# Fitting a minibinder to a Bdellovibrionota S18 acetyltransferase

The binder covers a surface of strands and loops, rich in aromatic side chains and dotted with charges, on the ribosomal protein S18-alanine N-acetyltransferase from Bdellovibrionota. Its 64 residues form an N-terminal loop and two helices. All structures and outcomes here come from computer prediction, and none from experiment.

Target sequence: MIQATSSLRPLTNDDLPALIEIEQKVHIAPWTAEHFRAELEKPYSEVLVMTDDETDAQISAYIVYWLMFDECQILNVAVDLPYRGLGLAKKMLRQVVTLADKKGVHRIVLDVRQSNQAAVQLYQSLGFVISRVQKAFYSNGEDAYGMTLSLIDDKIEF

Starting binder: MAARFPNGGYNERLHMAERAVSYYLRSAEELEEALEAGDKERAIKFAKVKRSLAQEILEFVESL

Each round edits the best design so far and is compared with it. Edits carry forward only when they come out ahead.

## Helix 2 and the target's Y44 and F69

What follows from K45L+L53Q, where binder K45 has no lasting contact and L53 rests on target Y44 and M68? Predicted binding is reduced. L45 reaches target P43 and Q53 hydrogen-bonds to Y44, but the binder shifts, and its F5 leaves target A29, P30 and W31. Lost nonpolar packing at position 53 is a plausible cause, though neither edit is tested alone.

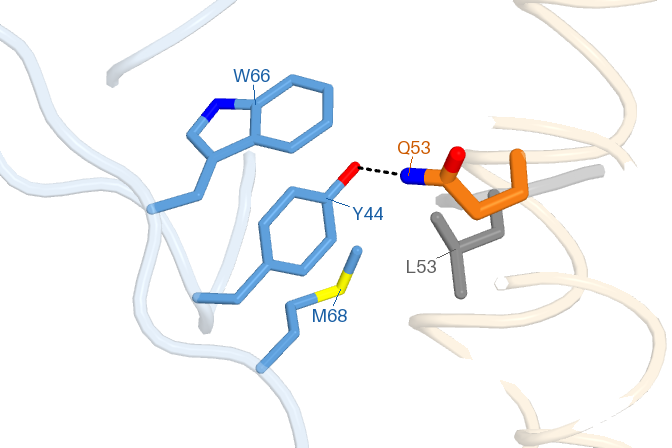
L53Q beside target Y44, W66 and M68, with the old side chain gray, the new one orange and target residues blue. Dashes in these pictures mark polar contacts in a single prediction; only those that persist from model to model count as bonds in the text.

How does K48E+L53R fare, replacing a lysine that grazes target P43 along with that same leucine? It comes out far behind in the prediction. The binder cannot be placed reliably, so its contacts are unknown. A charge may suit the Y44 and M68 patch poorly, but K48E could also contribute.

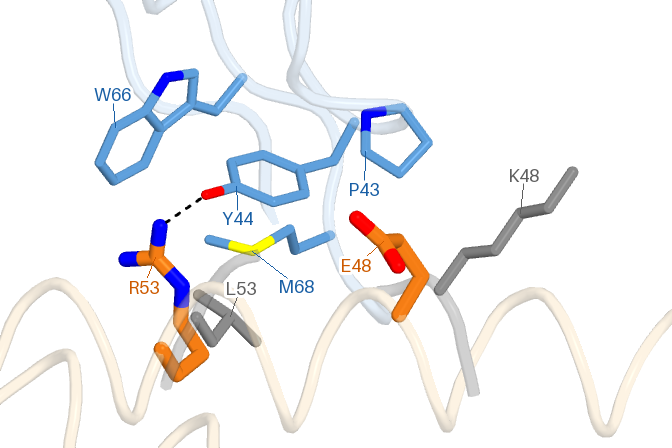
K48E+L53R with target P43, Y44, W66 and M68.

What does F46W do to the binder ring lying against target F69? Predicted binding is essentially unchanged. Tryptophan meets the same residue, so its extra area seems to add little.

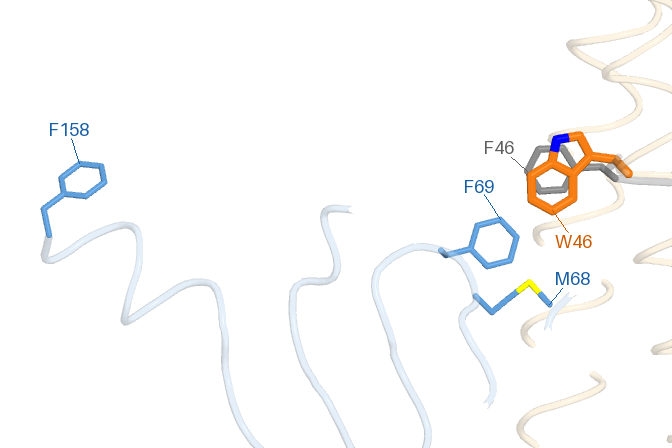
F46W with target M68, F69 and F158.

What about K45I+S52R, which changes the unengaged lysine and a serine touching target Y44? The pair is expected to hurt. I45 finds no stable partner, while R52 lies along target K42, P43 and Y44. Repulsion between the arginine and K42 may outweigh the added packing.

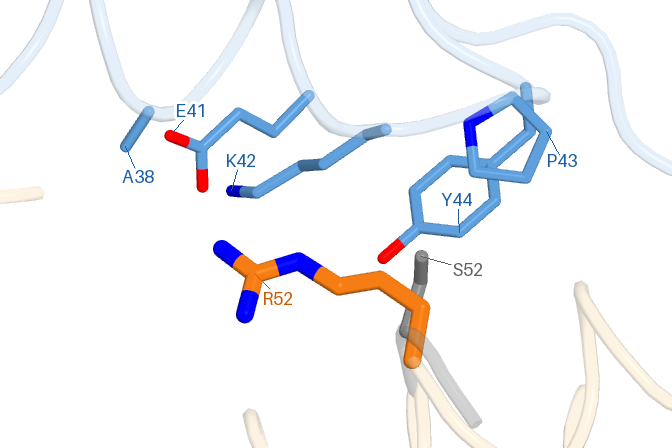
S52R with target E41, K42, P43 and Y44.

## The N-terminal loop

Does A3L+P6S matter, when binder A3 only brushes target W31, L75 and N76, and P6 leans on target H35? The prediction stays about level. Neither new residue holds a contact, suggesting that the proline's packing contributes little in this design.

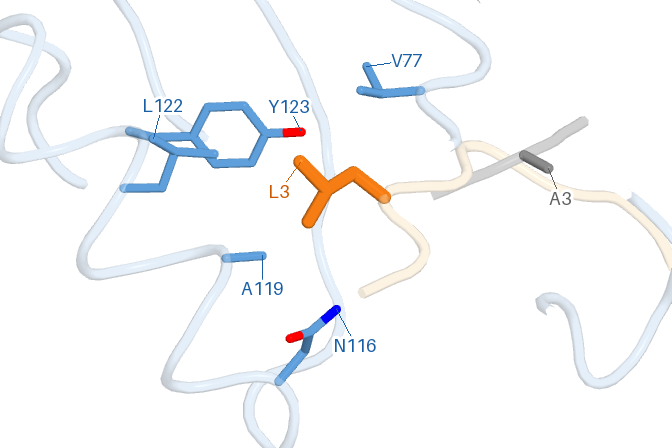
A3L near target V77, L122 and Y123, with the old binder overlaid on the new pose.

What comes of A2R+G8D, with binder A2 against target Y138 and G8 just reaching S139? Predicted binding hardly moves. R2 skims target W31 and L75, and D8 skims A29 and S139, so neither charge appears to find a partner.

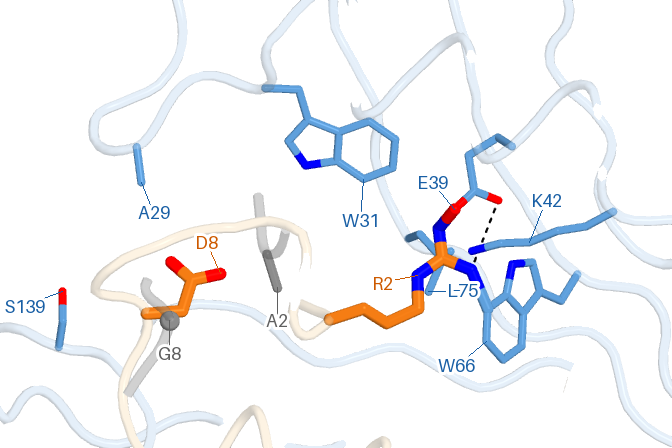
A2R+G8D near target A29, W31, L75 and S139, with the old binder overlaid on the new pose.

And N7L, at an asparagine in faint contact with target S139? It is expected to make little difference. L7 settles on target H35 while binder F5 loses A29, P30 and W31, perhaps an even trade.

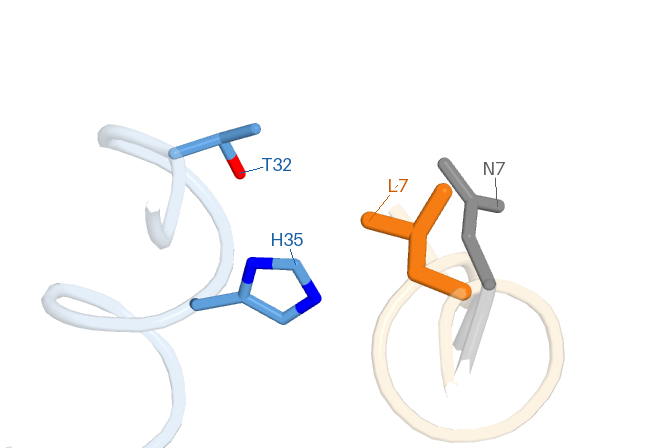
N7L with target T32 and H35.

## Both helices and the target's strands

How does R26K+L53M compare, given that binder R26 touches target F69 and L53 covers Y44 and M68? It falls behind in the prediction. Both new residues keep those partners, and K26 forms a salt bridge to target D70 but also nears the positive R107. Elsewhere, binder M16 loses target L75 and E56 loses W66. Repulsion or methionine's different shape could be responsible.

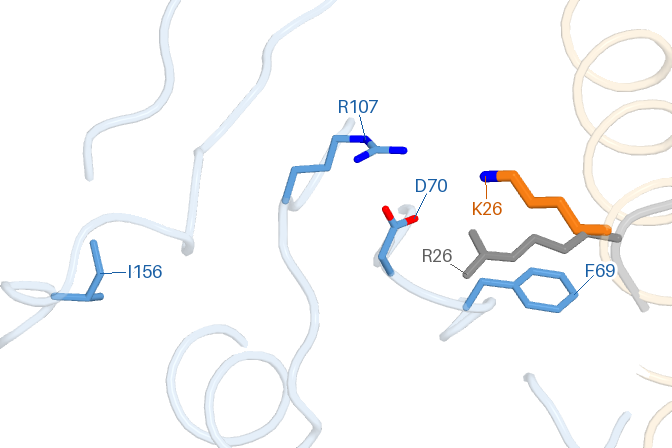
R26K with target F69, D70 and R107.

What is the effect of M16F+V49I, where binder M16 sits on target W66, Q73 and L75, and V49 on Y44 and M68? Predicted binding is improved, and both edits carry forward. F16 keeps methionine's partners, I49 lies against target P43 and Y44, and binder M1 and A2 gain backbone hydrogen bonds to target V77. Larger nonpolar side chains probably fill these surfaces better, although the credit cannot be divided.

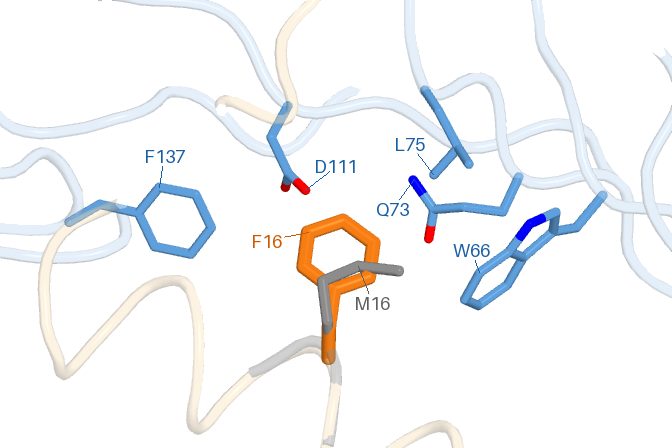
M16F with target W66, Q73, L75 and F137.

## The loop and helix 1

What happens with M1S, when the methionine touches target V77, A119 and L122 and bonds to V77's backbone? Predicted binding is about the same. S1 has no regular partner, and the loop loses backbone bonds to target V77, W31 and L75. The contacts do not explain why this costs so little.

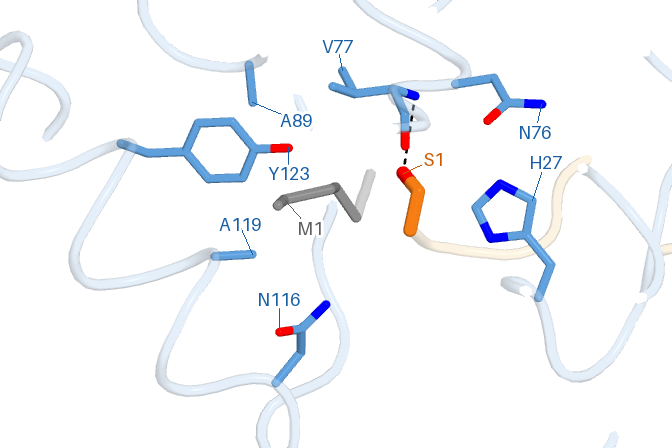
M1S with target V77, A119 and Y123.

Where does G9T+Y23I land, given that binder G9 grazes target F137 and S139, while Y23 covers M68 and F69 and hydrogen-bonds to E71? Predicted binding is greatly reduced. I23 keeps the packing but loses the hydrogen bond. T9 bonds to the backbone of target F137, while binder E12 loses its own bond there. Either the missing tyrosine or the rearrangement around F137 could account for the drop.

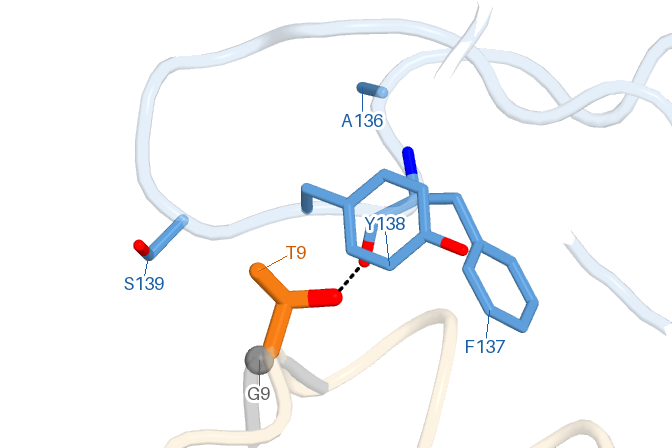
G9T with target A136, F137, Y138 and S139.

What does A3S change, now that binder A3 touches target D111 and pairs with the backbone of L75? The design comes out roughly even in the prediction. S3 holds no contact and the loop's backbone bonds to target V77, W31 and L75 disappear. New contacts from binder F5 to target W66 and N7 to P30 may compensate.

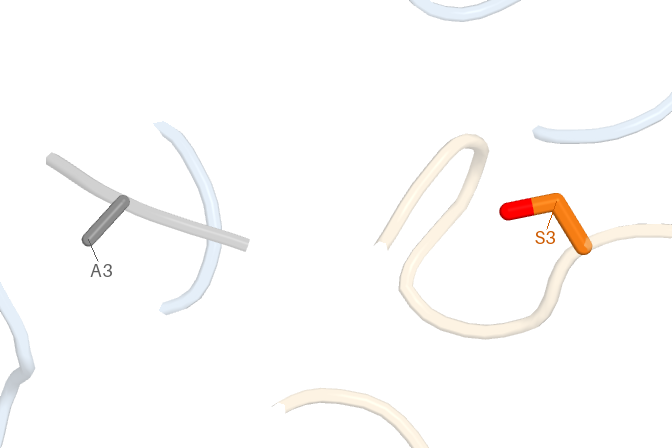
A3S with the old binder overlaid on the new pose and no target residue near enough to draw.

How about E12P+Y23N, changing that tyrosine and a glutamate that lies on target F137 and Y138 and bonds to F137's backbone? It is expected to hurt badly. No dependable placement emerges. Proline lacks a backbone NH and asparagine is much smaller than tyrosine, so both sites may be disrupted.

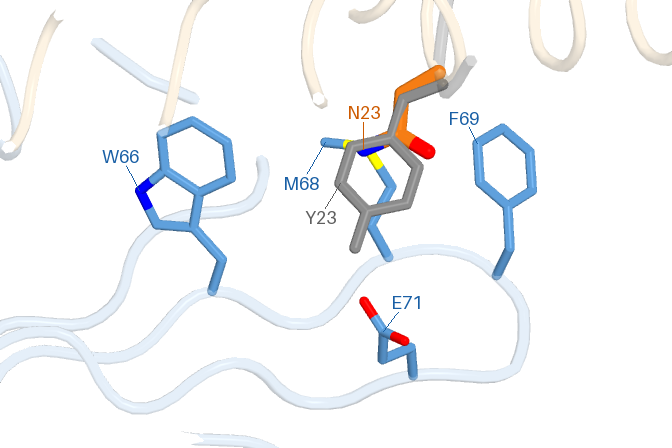
Y23N with target W66, M68, F69 and E71.

What results from R19K, at an arginine that forms a salt bridge with target E71 and a hydrogen bond with Q73? It comes out ahead in the prediction and joins the best design so far. Lysine keeps both interactions, while binder M1 loses its backbone bond to target V77. The slimmer charged group may fit better, but the contacts show no clear reason.

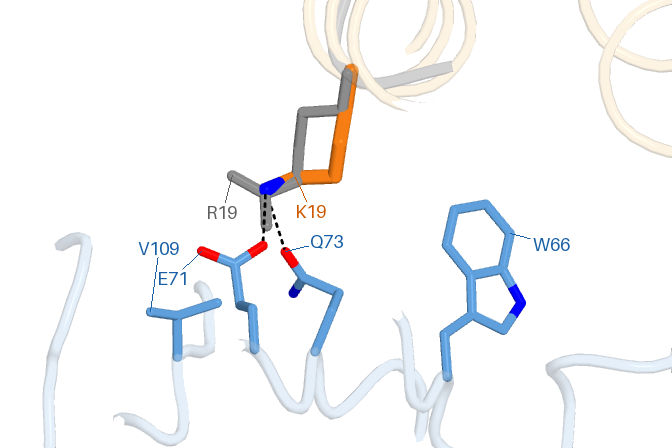
R19K with target W66, E71, Q73 and V109.

How does A3Q+F5E fare, with binder A3 now against target H27 and F5 against A29 and P30? The pair is expected to help and is kept. Q3 hydrogen-bonds to target E23 and the A29 backbone, nestling among H27, W31 and N76. E5 forms a salt bridge with target R113 and hydrogen bonds with S139. These polar partnerships probably anchor the loop, though neither edit is isolated.

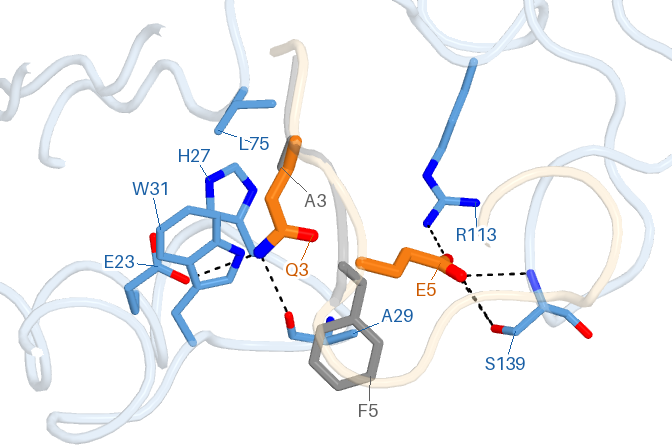
A3Q+F5E with target E23, H27, W31, R113 and S139.

## Around the target's F137, Y44 and L75

What does H15P+I49F do, when binder H15 hydrogen-bonds to target R132 and rests on F137, and I49 contacts P43, Y44 and M68? Predicted binding is reduced. F49 keeps the same partners, but P15 loses R132 and scarcely reaches F137. Binder N11 and E12 also lose bonds to the target backbone. Proline may distort helix 1, although the bulkier F49 could share the blame.

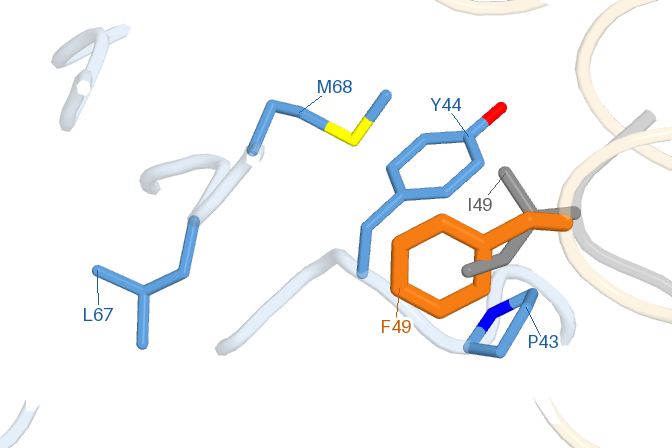
I49F with target P43, Y44 and M68.

What about R4L, where the arginine lies on target L75, sits near the positive K42 and makes backbone bonds to W31 and L75? It comes out behind in the prediction. Leucine preserves the packing and those bonds while removing the like-charge pairing, so the contacts leave this result unexplained.

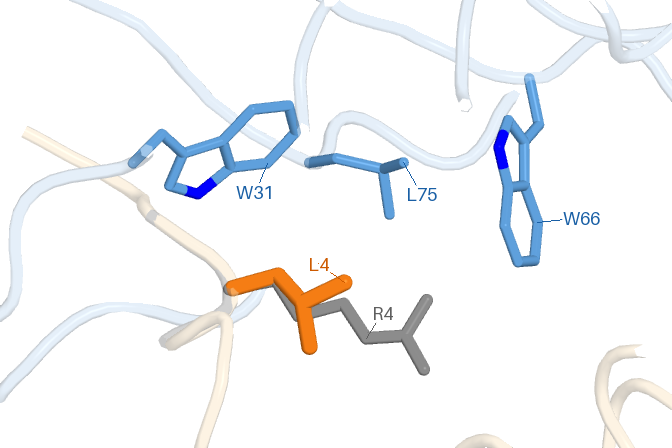
R4L with target W31, W66 and L75.

## The whole interface

The best design overall carries A3Q+F5E+M16F+R19K+V49I. It comes out far ahead of the start in the prediction, with a confidently modelled interface.

Final binder: MAQREPNGGYNERLHFAEKAVSYYLRSAEELEEALEAGDKERAIKFAKIKRSLAQEILEFVESL

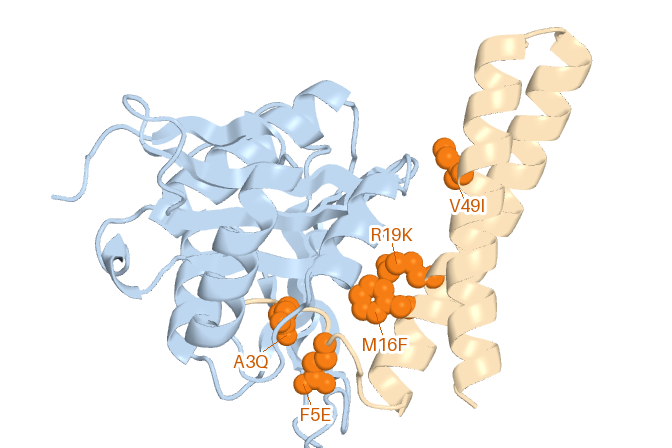
The final complex, with the target pale blue, the binder pale orange and side chains that differ from the start as orange spheres.

The predictions favor a nonpolar center with well-matched polar groups around it. On helix 1, that means phenylalanine at 16 against target W66 and L75, lysine at 19 for E71 and Q73, and tyrosine at 23 spanning M68, F69 and E71. Binder N11, E12 and H15 hold the target segment from R132 to F137.

On helix 2, they favor isoleucine at 49, a small residue at 52 and leucine at 53, all around target Y44. In the loop, they favor glutamine at 3 with glutamate at 5, reaching target E23 and R113, and arginine retained at 4. Other loop positions appear more tolerant.

The predictions argue against polar or charged residues at binder position 53, a positive charge at 52, proline at 12 or 15, and smaller replacements for Y23, although each of these cautions rests on paired edits.